The target is a bacterial NlpC/P60 domain-containing protein, or possibly one domain of it. The site combines its N-terminal end and first helix with a stretch of strands, loops and helix nearer the C-terminus.

Target sequence: MHWTGRWLLRRFPDDFDCADFVRCVLEEQFGQAIELPSARAAGVRGRDAQIAAGAGALADPVAAPREGDGVLMRAIGRQRSVGHHLGVWCEISGGPHVLHLLGVVRTPCLNSLADVGRIGLETTGVYRWR

Starting minibinder, 92 residues: MDEDLLFIYVLIQNLKNAYDGDKEDLKKMLEEIIEMILDYLKFKNDKALYMFVKSKLLEILESFKKSGDPEELFKRLDQFYQEVEKFKKENQ

Computed backbone of the complex, before any changes:
Amino acid sequence: MHWTGRWLLRRFPDDFDCADFVRCVLEEQFGQAIELPSARAAGVRGRDAQIAAGAGALADPVAAPREGDGVLMRAIGRQRSVGHHLGVWCEISGGPHVLHLLGVVRTPCLNSLADVGRIGLETTGVYRWR
Amino acid sequence: MDEDLLFIYVLIQNLKNAYDGDKEDLKKMLEEIIEMILDYLKFKNDKALYMFVKSKLLEILESFKKSGDPEELFKRLDQFYQEVEKFKKENQ
């Protein structure tokens, strides 16, 4: 298994959000110190704006993703895209995947980009950290 | 998606993705996954769901201990997910 295996059964505190997880992965796995804001206290719409603004302030969109790039996503379904969500682009066999932490499950998720719709997400962009 | 179903789905996918061919490691990860699911459900105040899930997961664990077959394990876990989905639909 790719380096993501050590993350997949790792447990995280109840107040850890998707941005905290991405920052942790970037620091531990890639040695990158990114000032990615945690938005837990801002409520749903405030958190959404902070995640989107963080991607724009800390990264540039890319056409050719690579390992470690940020994957911006949003929730889909009966509620219009209320929340943005963030993950890490992973290069593994079977195609590109995203490693991310859904707050409600407290466990990392590793999903093919073709399959993120099954868990209620759609990809809105891929970004290279500065 | 229902939160309980999402939690179970994610852990099953994580197990599949973490497996690297080491069957003893797979068994340990399966035991950990089962513990995580049961701990999660224990606090959901739904005793019928907890007992249903516990029974099915223990059967799957015992089956894997005998067979050692990862493909059979993953098939049984997929079937288990569908059975939980059906159980929740029929009991809500």

The binder's first helix lies along the site. Its Leu6 rests against target Leu102, Val105 and Ile119, Tyr9 hydrogen bonds to target Asp115, and Asn14 and Asn17 hydrogen bond to the target backbone. From the second helix, Glu32 meets target Leu9.

All structures and outcomes here come from computer prediction, with nothing measured in an assay. Each design makes substitutions in the binder and is compared with the reference, the best design so far.

Problem: Is V10A with N17Q expected to increase the binder's affinity for the target?

Solution: No, a decrease is expected. In the reference, binder Val10 touches target Cys109, and Asn17 bonds to the backbone of target Leu110. The variant cannot be placed reliably. Shortening the first side chain or lengthening the second could spoil the fit.

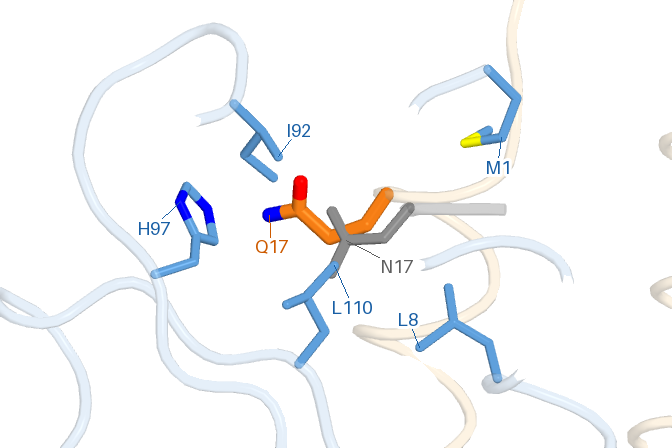
N17Q near target His97 and Leu110, with the old side chain gray, the new one orange and target residues blue. Here and below, any dashes link polar atoms that lie close in one sampled model; some don't hold up in repeat predictions, and the text doesn't count them.

Problem: What would you expect from D20T?

Solution: Expect roughly unchanged binding. Binder Asp20, in a loop, only grazes target Met1. Threonine makes fuller contact, and binder Val10 picks up target Val105, but neither gain is enough to replace the reference.

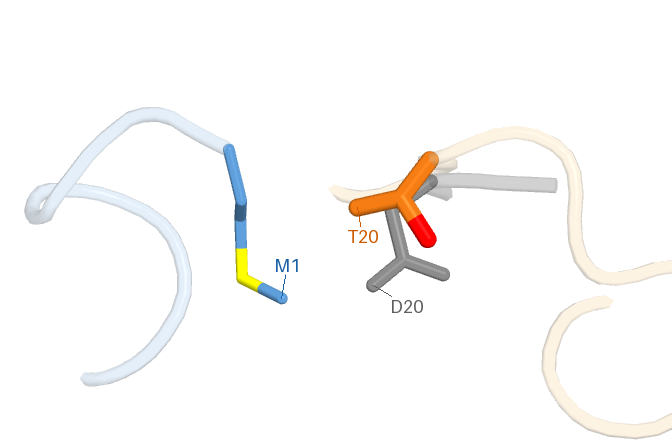
D20T beside target Met1.

Problem: How does binding shift, if at all, with L11T and M36I?

Solution: Predicted binding doesn't shift. Binder Leu11 brushes target Thr107, and Met36 brushes target Arg11 and Thr107. Only a faint touch between Ile36 and Arg11 survives, so these fringe contacts seem to matter little.

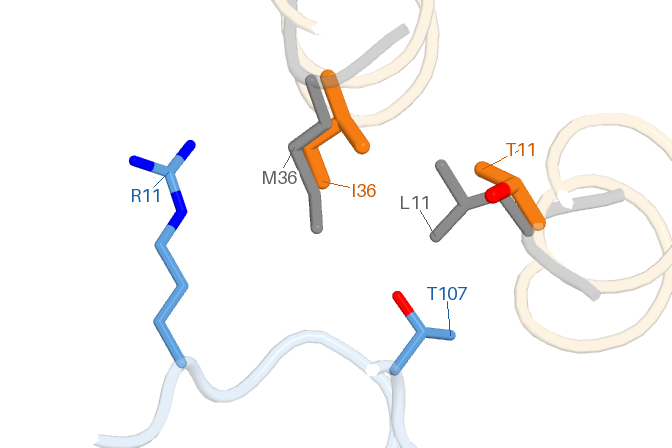
M36I and L11T with target Arg11 and Thr107.

Problem: Would you call D20N a stronger or weaker binder?

Solution: Neither; it is predicted to be comparable. Like threonine, asparagine sits closer against target Met1 than aspartate does. The loop's negative charge appears dispensable at this stage.

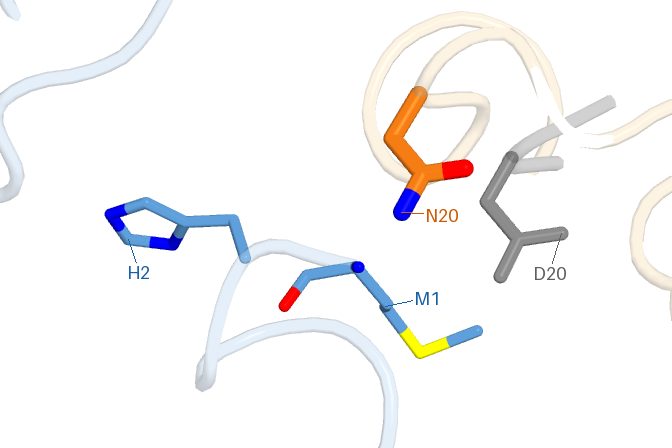
D20N beside target Met1 and His2.

Problem: Would you keep N14Q or drop it?

Solution: Drop it; predicted binding suffers. Binder Asn14 lies against target Leu8 and bonds to the backbone of target Pro108. With glutamine, no dependable bound structure emerges. The amide is the same, so the extra carbon probably pushes it out of position.

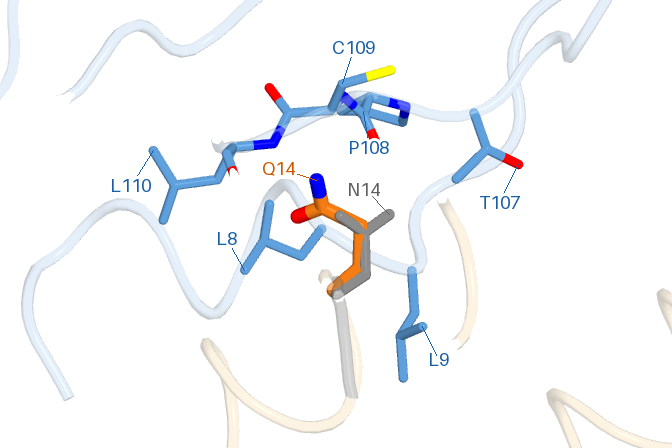
N14Q laid onto the earlier design's pose, near target Leu8 and Pro108.

Problem: Are L6A, D20N and M29L together expected to increase affinity?

Solution: No, a decrease is expected, and the binder's placement becomes uncertain. D20N is neutral alone, and binder Met29 has no lasting target contact. That makes L6A the likeliest cause, since alanine cannot fill the greasy patch at target Leu102, Val105 and Ile119, though it is not tested alone.

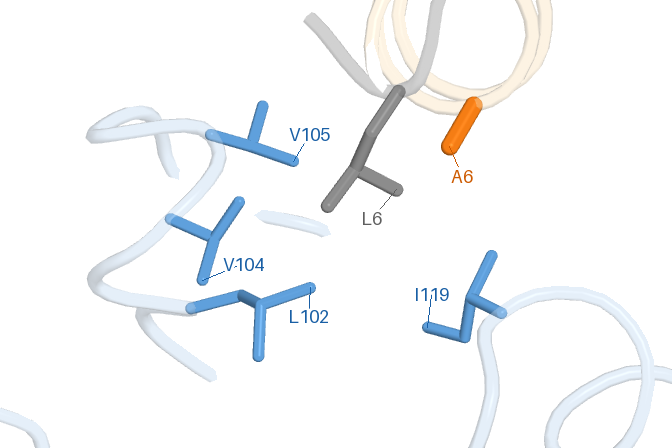
L6A facing target Leu102, Val105 and Ile119.

Problem: What would you expect from D25E?

Solution: Expect much stronger binding, probably. Binder Asp25, in the second helix, makes no consistent contact, whereas the longer glutamate reaches target Met1. Binder Ala18 and Asp20 also gain hydrogen bonds to the backbone of target His2, and binder Met29 meets target Leu8. The added reach seems to help secure the target's N-terminal end. This design becomes the reference.

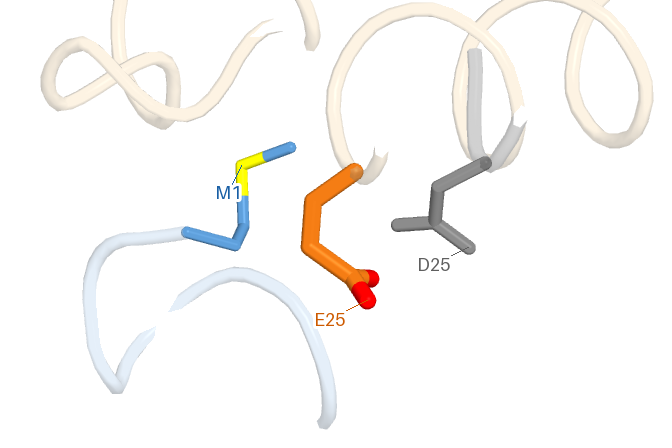
D25E beside target Met1.

Problem: How does binding shift with F7I, Q13Y and N14I?

Solution: It shifts sharply downward in the prediction, with no trustworthy pose. In the reference, binder Phe7 covers target Val105 and Thr107, Gln13 skims the surface, and Asn14 now bonds to the backbones of target Pro108 and Leu110. Isoleucine's side chain cannot make those bonds, a plausible cause, though the other substitutions may contribute.

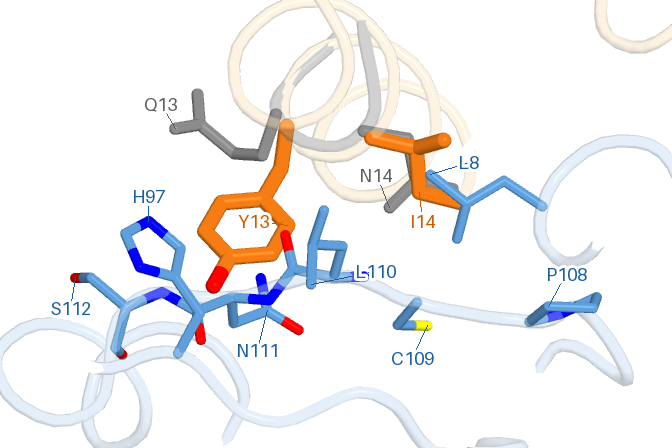
N14I and Q13Y laid onto the earlier design's pose, near target Pro108, Leu110 and Asn111.

Problem: Do M1S and F7G make a stronger or weaker binder?

Solution: Neither; the prediction is comparable. The binder's own Met1 gives up a faint touch on target Arg118, and Gly7 keeps only a trace of the ring's contact with target Val105. Meanwhile binder Ile33 and Met36 reach target Leu9, and Asp39 pairs with target Arg11. Either the ring is dispensable or these gains offset it.

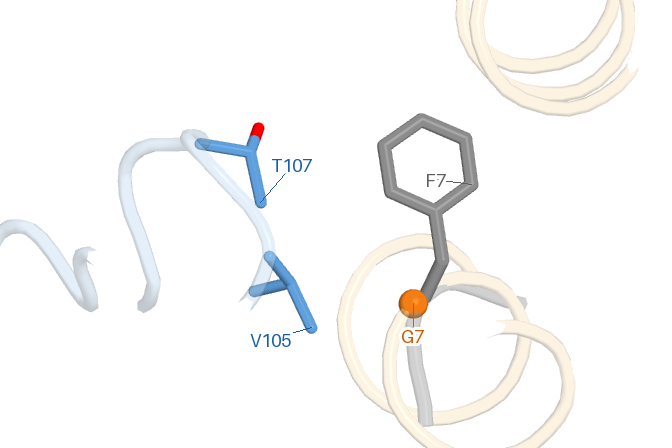
F7G with target Val105 and Thr107.

Problem: Would you keep or drop the variant with E3T, F7Y and A18L?

Solution: Drop it; predicted binding suffers badly. Binder Thr3 remains marginal, and Tyr7 keeps target Val105 but not Thr107. Leu18 presses into target Met1, Gly5, Leu8 and Leu9, while Ala18's backbone bond to target His2 disappears. Binder Asn14 and Asn17 lose touch with target Cys109 and His97, respectively. Bulk at position 18 may wedge the helix out of place, but its effect is not isolated.

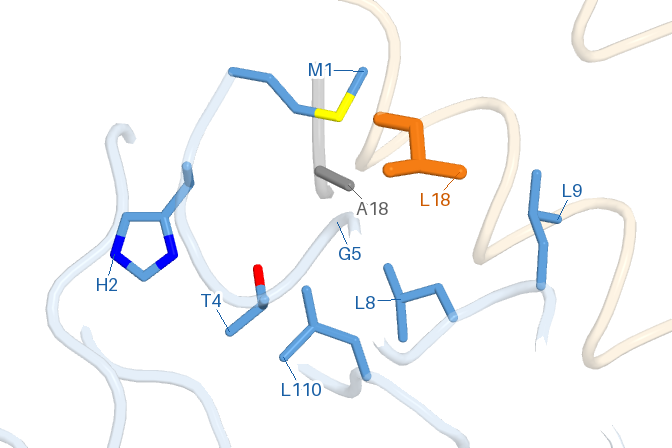
A18L among target Met1, His2, Gly5, Leu8 and Leu9.

Problem: Is Y9W with D39E expected to increase affinity?

Solution: Yes, an increase is expected. Binder Trp9 gives up tyrosine's hydrogen bond to target Asp115 but spreads a broader ring over Asp115, Arg118 and Ile119. Binder Glu39 forms a salt bridge with target Arg11, where the reference's shorter aspartate has no stable contact. Either could explain the gain, and both enter the new reference.

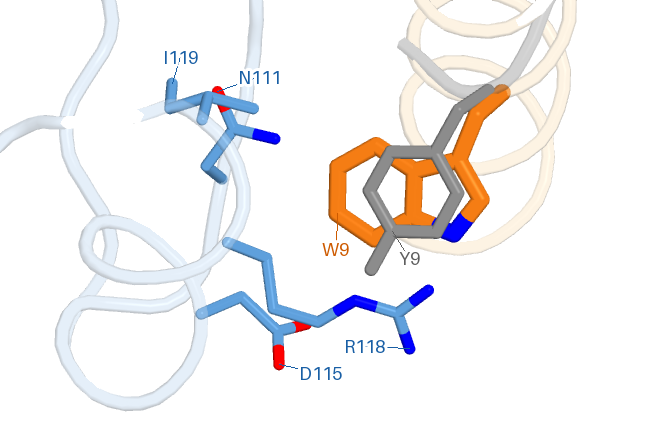
Y9W against target Asp115, Arg118 and Ile119.

Problem: What would you expect from M1E and I33K?

Solution: Expect much weaker binding. Binder Glu1 loses methionine's slight contact with target Arg118. Lys33 bonds to the backbone of target Leu8, where Ile33 had no firm contact, but binder Met29 leaves Leu8 and Ala18 loses its bond to target His2. A charge beside these leucines may unsettle the neighbouring contacts, though M1E could share the blame.

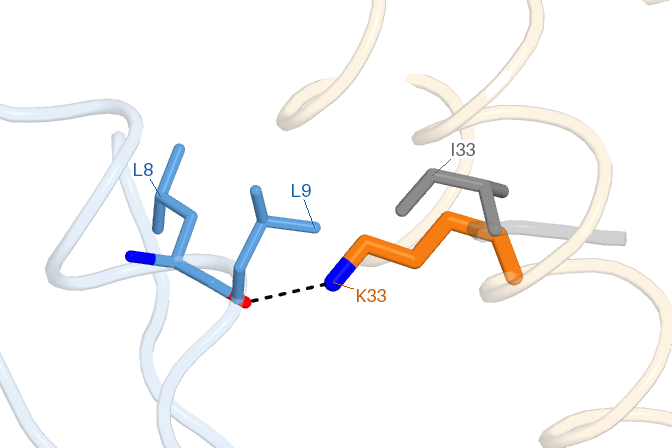
I33K near target Leu8 and Leu9.

Problem: How does binding shift with F7L, V10L and D20F?

Solution: The prediction shifts far downward. Binder Leu7 loses target Thr107, Leu10 adds target Val105 to its Cys109 contact, and Phe20 trades aspartate's bonds to the backbone of target Met1 and His2 for nonpolar contact. Binder Leu6, Asn14 and Asn17 each shed a contact while the second helix gains some, suggesting that the binder sits differently. No single cause can be separated out.

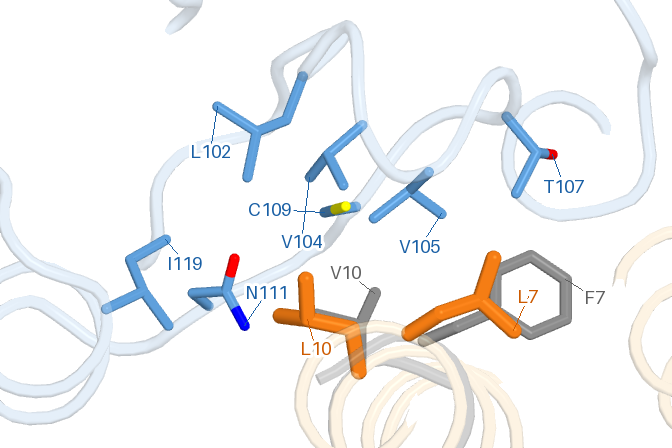
V10L and F7L near target Val105, Thr107 and Cys109.

Problem: Do F7N, Y19L and M29F give a stronger or weaker binder?

Solution: Weaker, by prediction. Binder Asn7 bonds to the backbone of target Val104 and Arg106 but leaves Thr107. Leu19 loses tyrosine's light touch on target Met1, and Phe29 keeps target Met1 and Leu9 but misses Leu8. Binder Asp20 also loses its bond to target His2. The new contacts apparently fail to cover the losses.

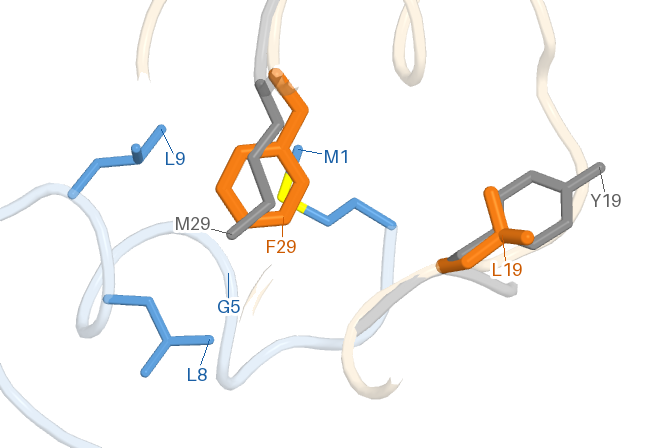
M29F and Y19L near target Met1, Leu8 and Leu9.

Problem: Would you keep or drop E3F with E25M?

Solution: Either way; predicted binding doesn't shift, so the reference stays. Binder Phe3 leans on target Val104, which glutamate only brushes. Met25 touches target Met1 as Glu25 does, hinting that length matters more than charge here.

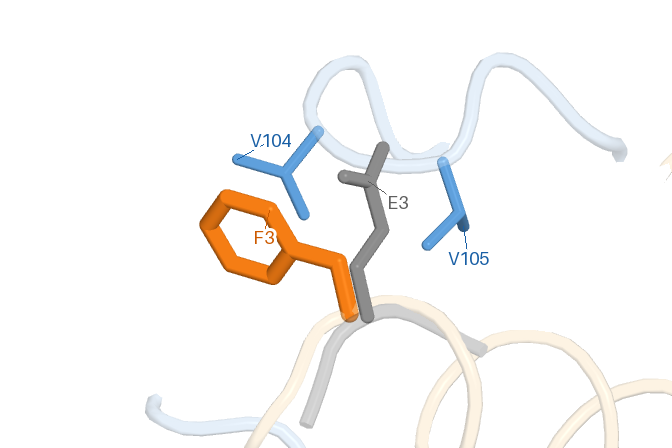
E3F beside target Val104 and Val105.

Problem: Is V10I expected to increase affinity?

Solution: No, no change is expected. Binder Ile10 meets target Cys109 just as valine does. The extra carbon seems to fit without finding anything new to touch.

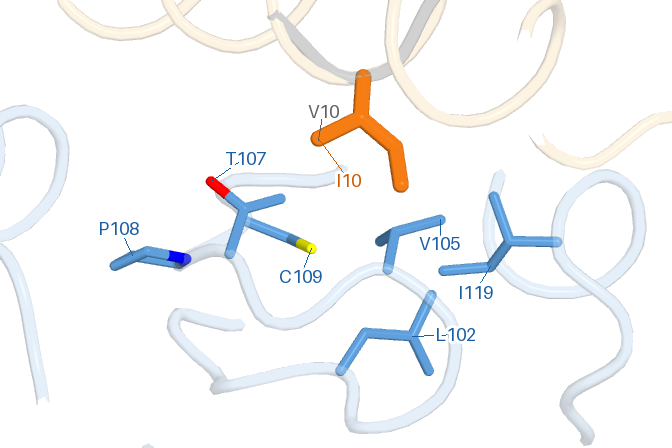
V10I facing target Cys109.

Problem: What would you expect from N14W?

Solution: Expect far weaker binding, with no reliable pose. Binder Asn14 fits against target Leu8 and Cys109 while bonding to the backbone of Pro108 and Leu110. Since even glutamine fares worse, a large ring probably neither fits nor reproduces those bonds.

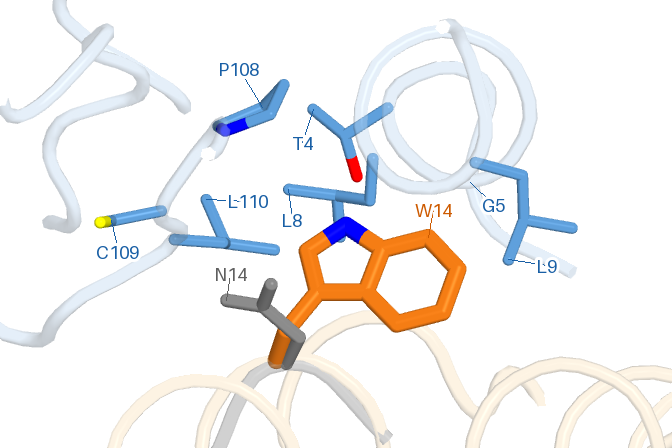
N14W laid onto the earlier design's pose, near target Leu8, Pro108, Cys109 and Leu110.

Problem: How does binding shift with A18Y?

Solution: Predicted binding shifts downward. Binder Tyr18 still bonds to the backbone of target His2 and adds contact with His2, Gly5 and Leu8. However, binder Trp9 loses target Asp115, Asn14 loses target Cys109, and Asp20 loses its bond to target Met1. As with leucine, a large side chain here seems to gain local contact at its neighbours' expense.

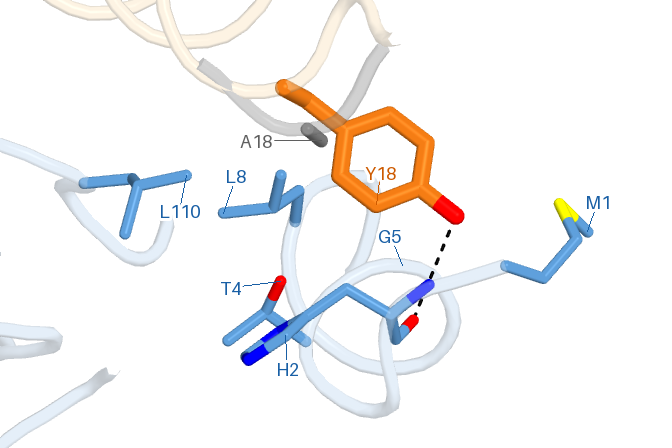
A18Y among target His2, Gly5 and Leu8.

Problem: Do F7Y, L15I and M29F give a stronger or weaker binder?

Solution: Stronger, by prediction. Binder Tyr7 keeps target Val105 and Thr107, and Ile15, like leucine, only grazes target Met1. Phe29 keeps target Met1, Leu8 and Leu9 and adds Gly5, while binder Ile33 joins in at Leu9. Fuller coverage of the target's first helix may explain the gain. Still, F7Y and M29F each appear in poorer designs, so the credit belongs to the combination, and all three are carried forward.

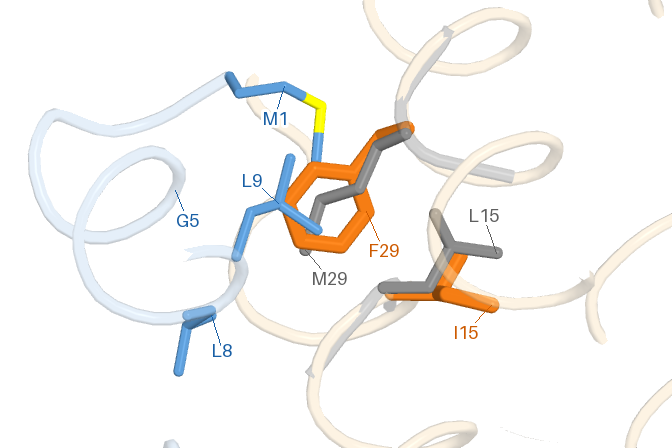
M29F and L15I near target Met1, Gly5, Leu8 and Leu9.

This last design is the best overall, with a confidently modelled interface and far better predicted binding than the start. It carries F7Y, Y9W, L15I, D25E, M29F and D39E.

Final sequence: MDEDLLYIWVLIQNIKNAYDGDKEELKKFLEEIIEMILEYLKFKNDKALYMFVKSKLLEILESFKKSGDPEELFKRLDQFYQEVEKFKKENQ

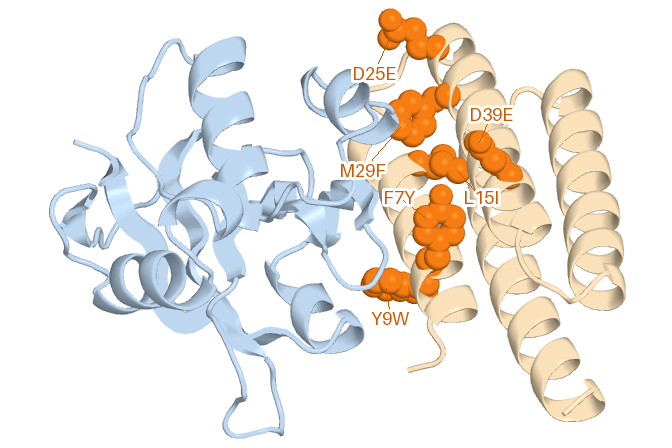
The final complex, target pale blue and binder pale orange, with side chains that differ from the start as orange spheres.

Along the binder's first helix, the predictions favor asparagine at position 14, bonded to the backbone of target Pro108 and Leu110, and a small residue at 18, close to target His2. The best design also keeps Leu6 in the hydrophobic patch and Asn17 at target Leu110, although these are only changed in combination. Valine or isoleucine suits position 10, and position 7 is more flexible.

Around the target's N-terminal end, the predictions favor a long side chain at binder position 25, with Asp20 bonding to the target backbone. The improved combinations put tryptophan at 9 over target Arg118 and Ile119, phenylalanine at 29 against target Leu8 and Leu9, and glutamate at 39 opposite target Arg11.

They argue against replacing Asn14, enlarging Ala18 and, less certainly, putting lysine at 33. Above all, they discourage adding contact in one place at the cost of existing contacts and backbone hydrogen bonds nearby.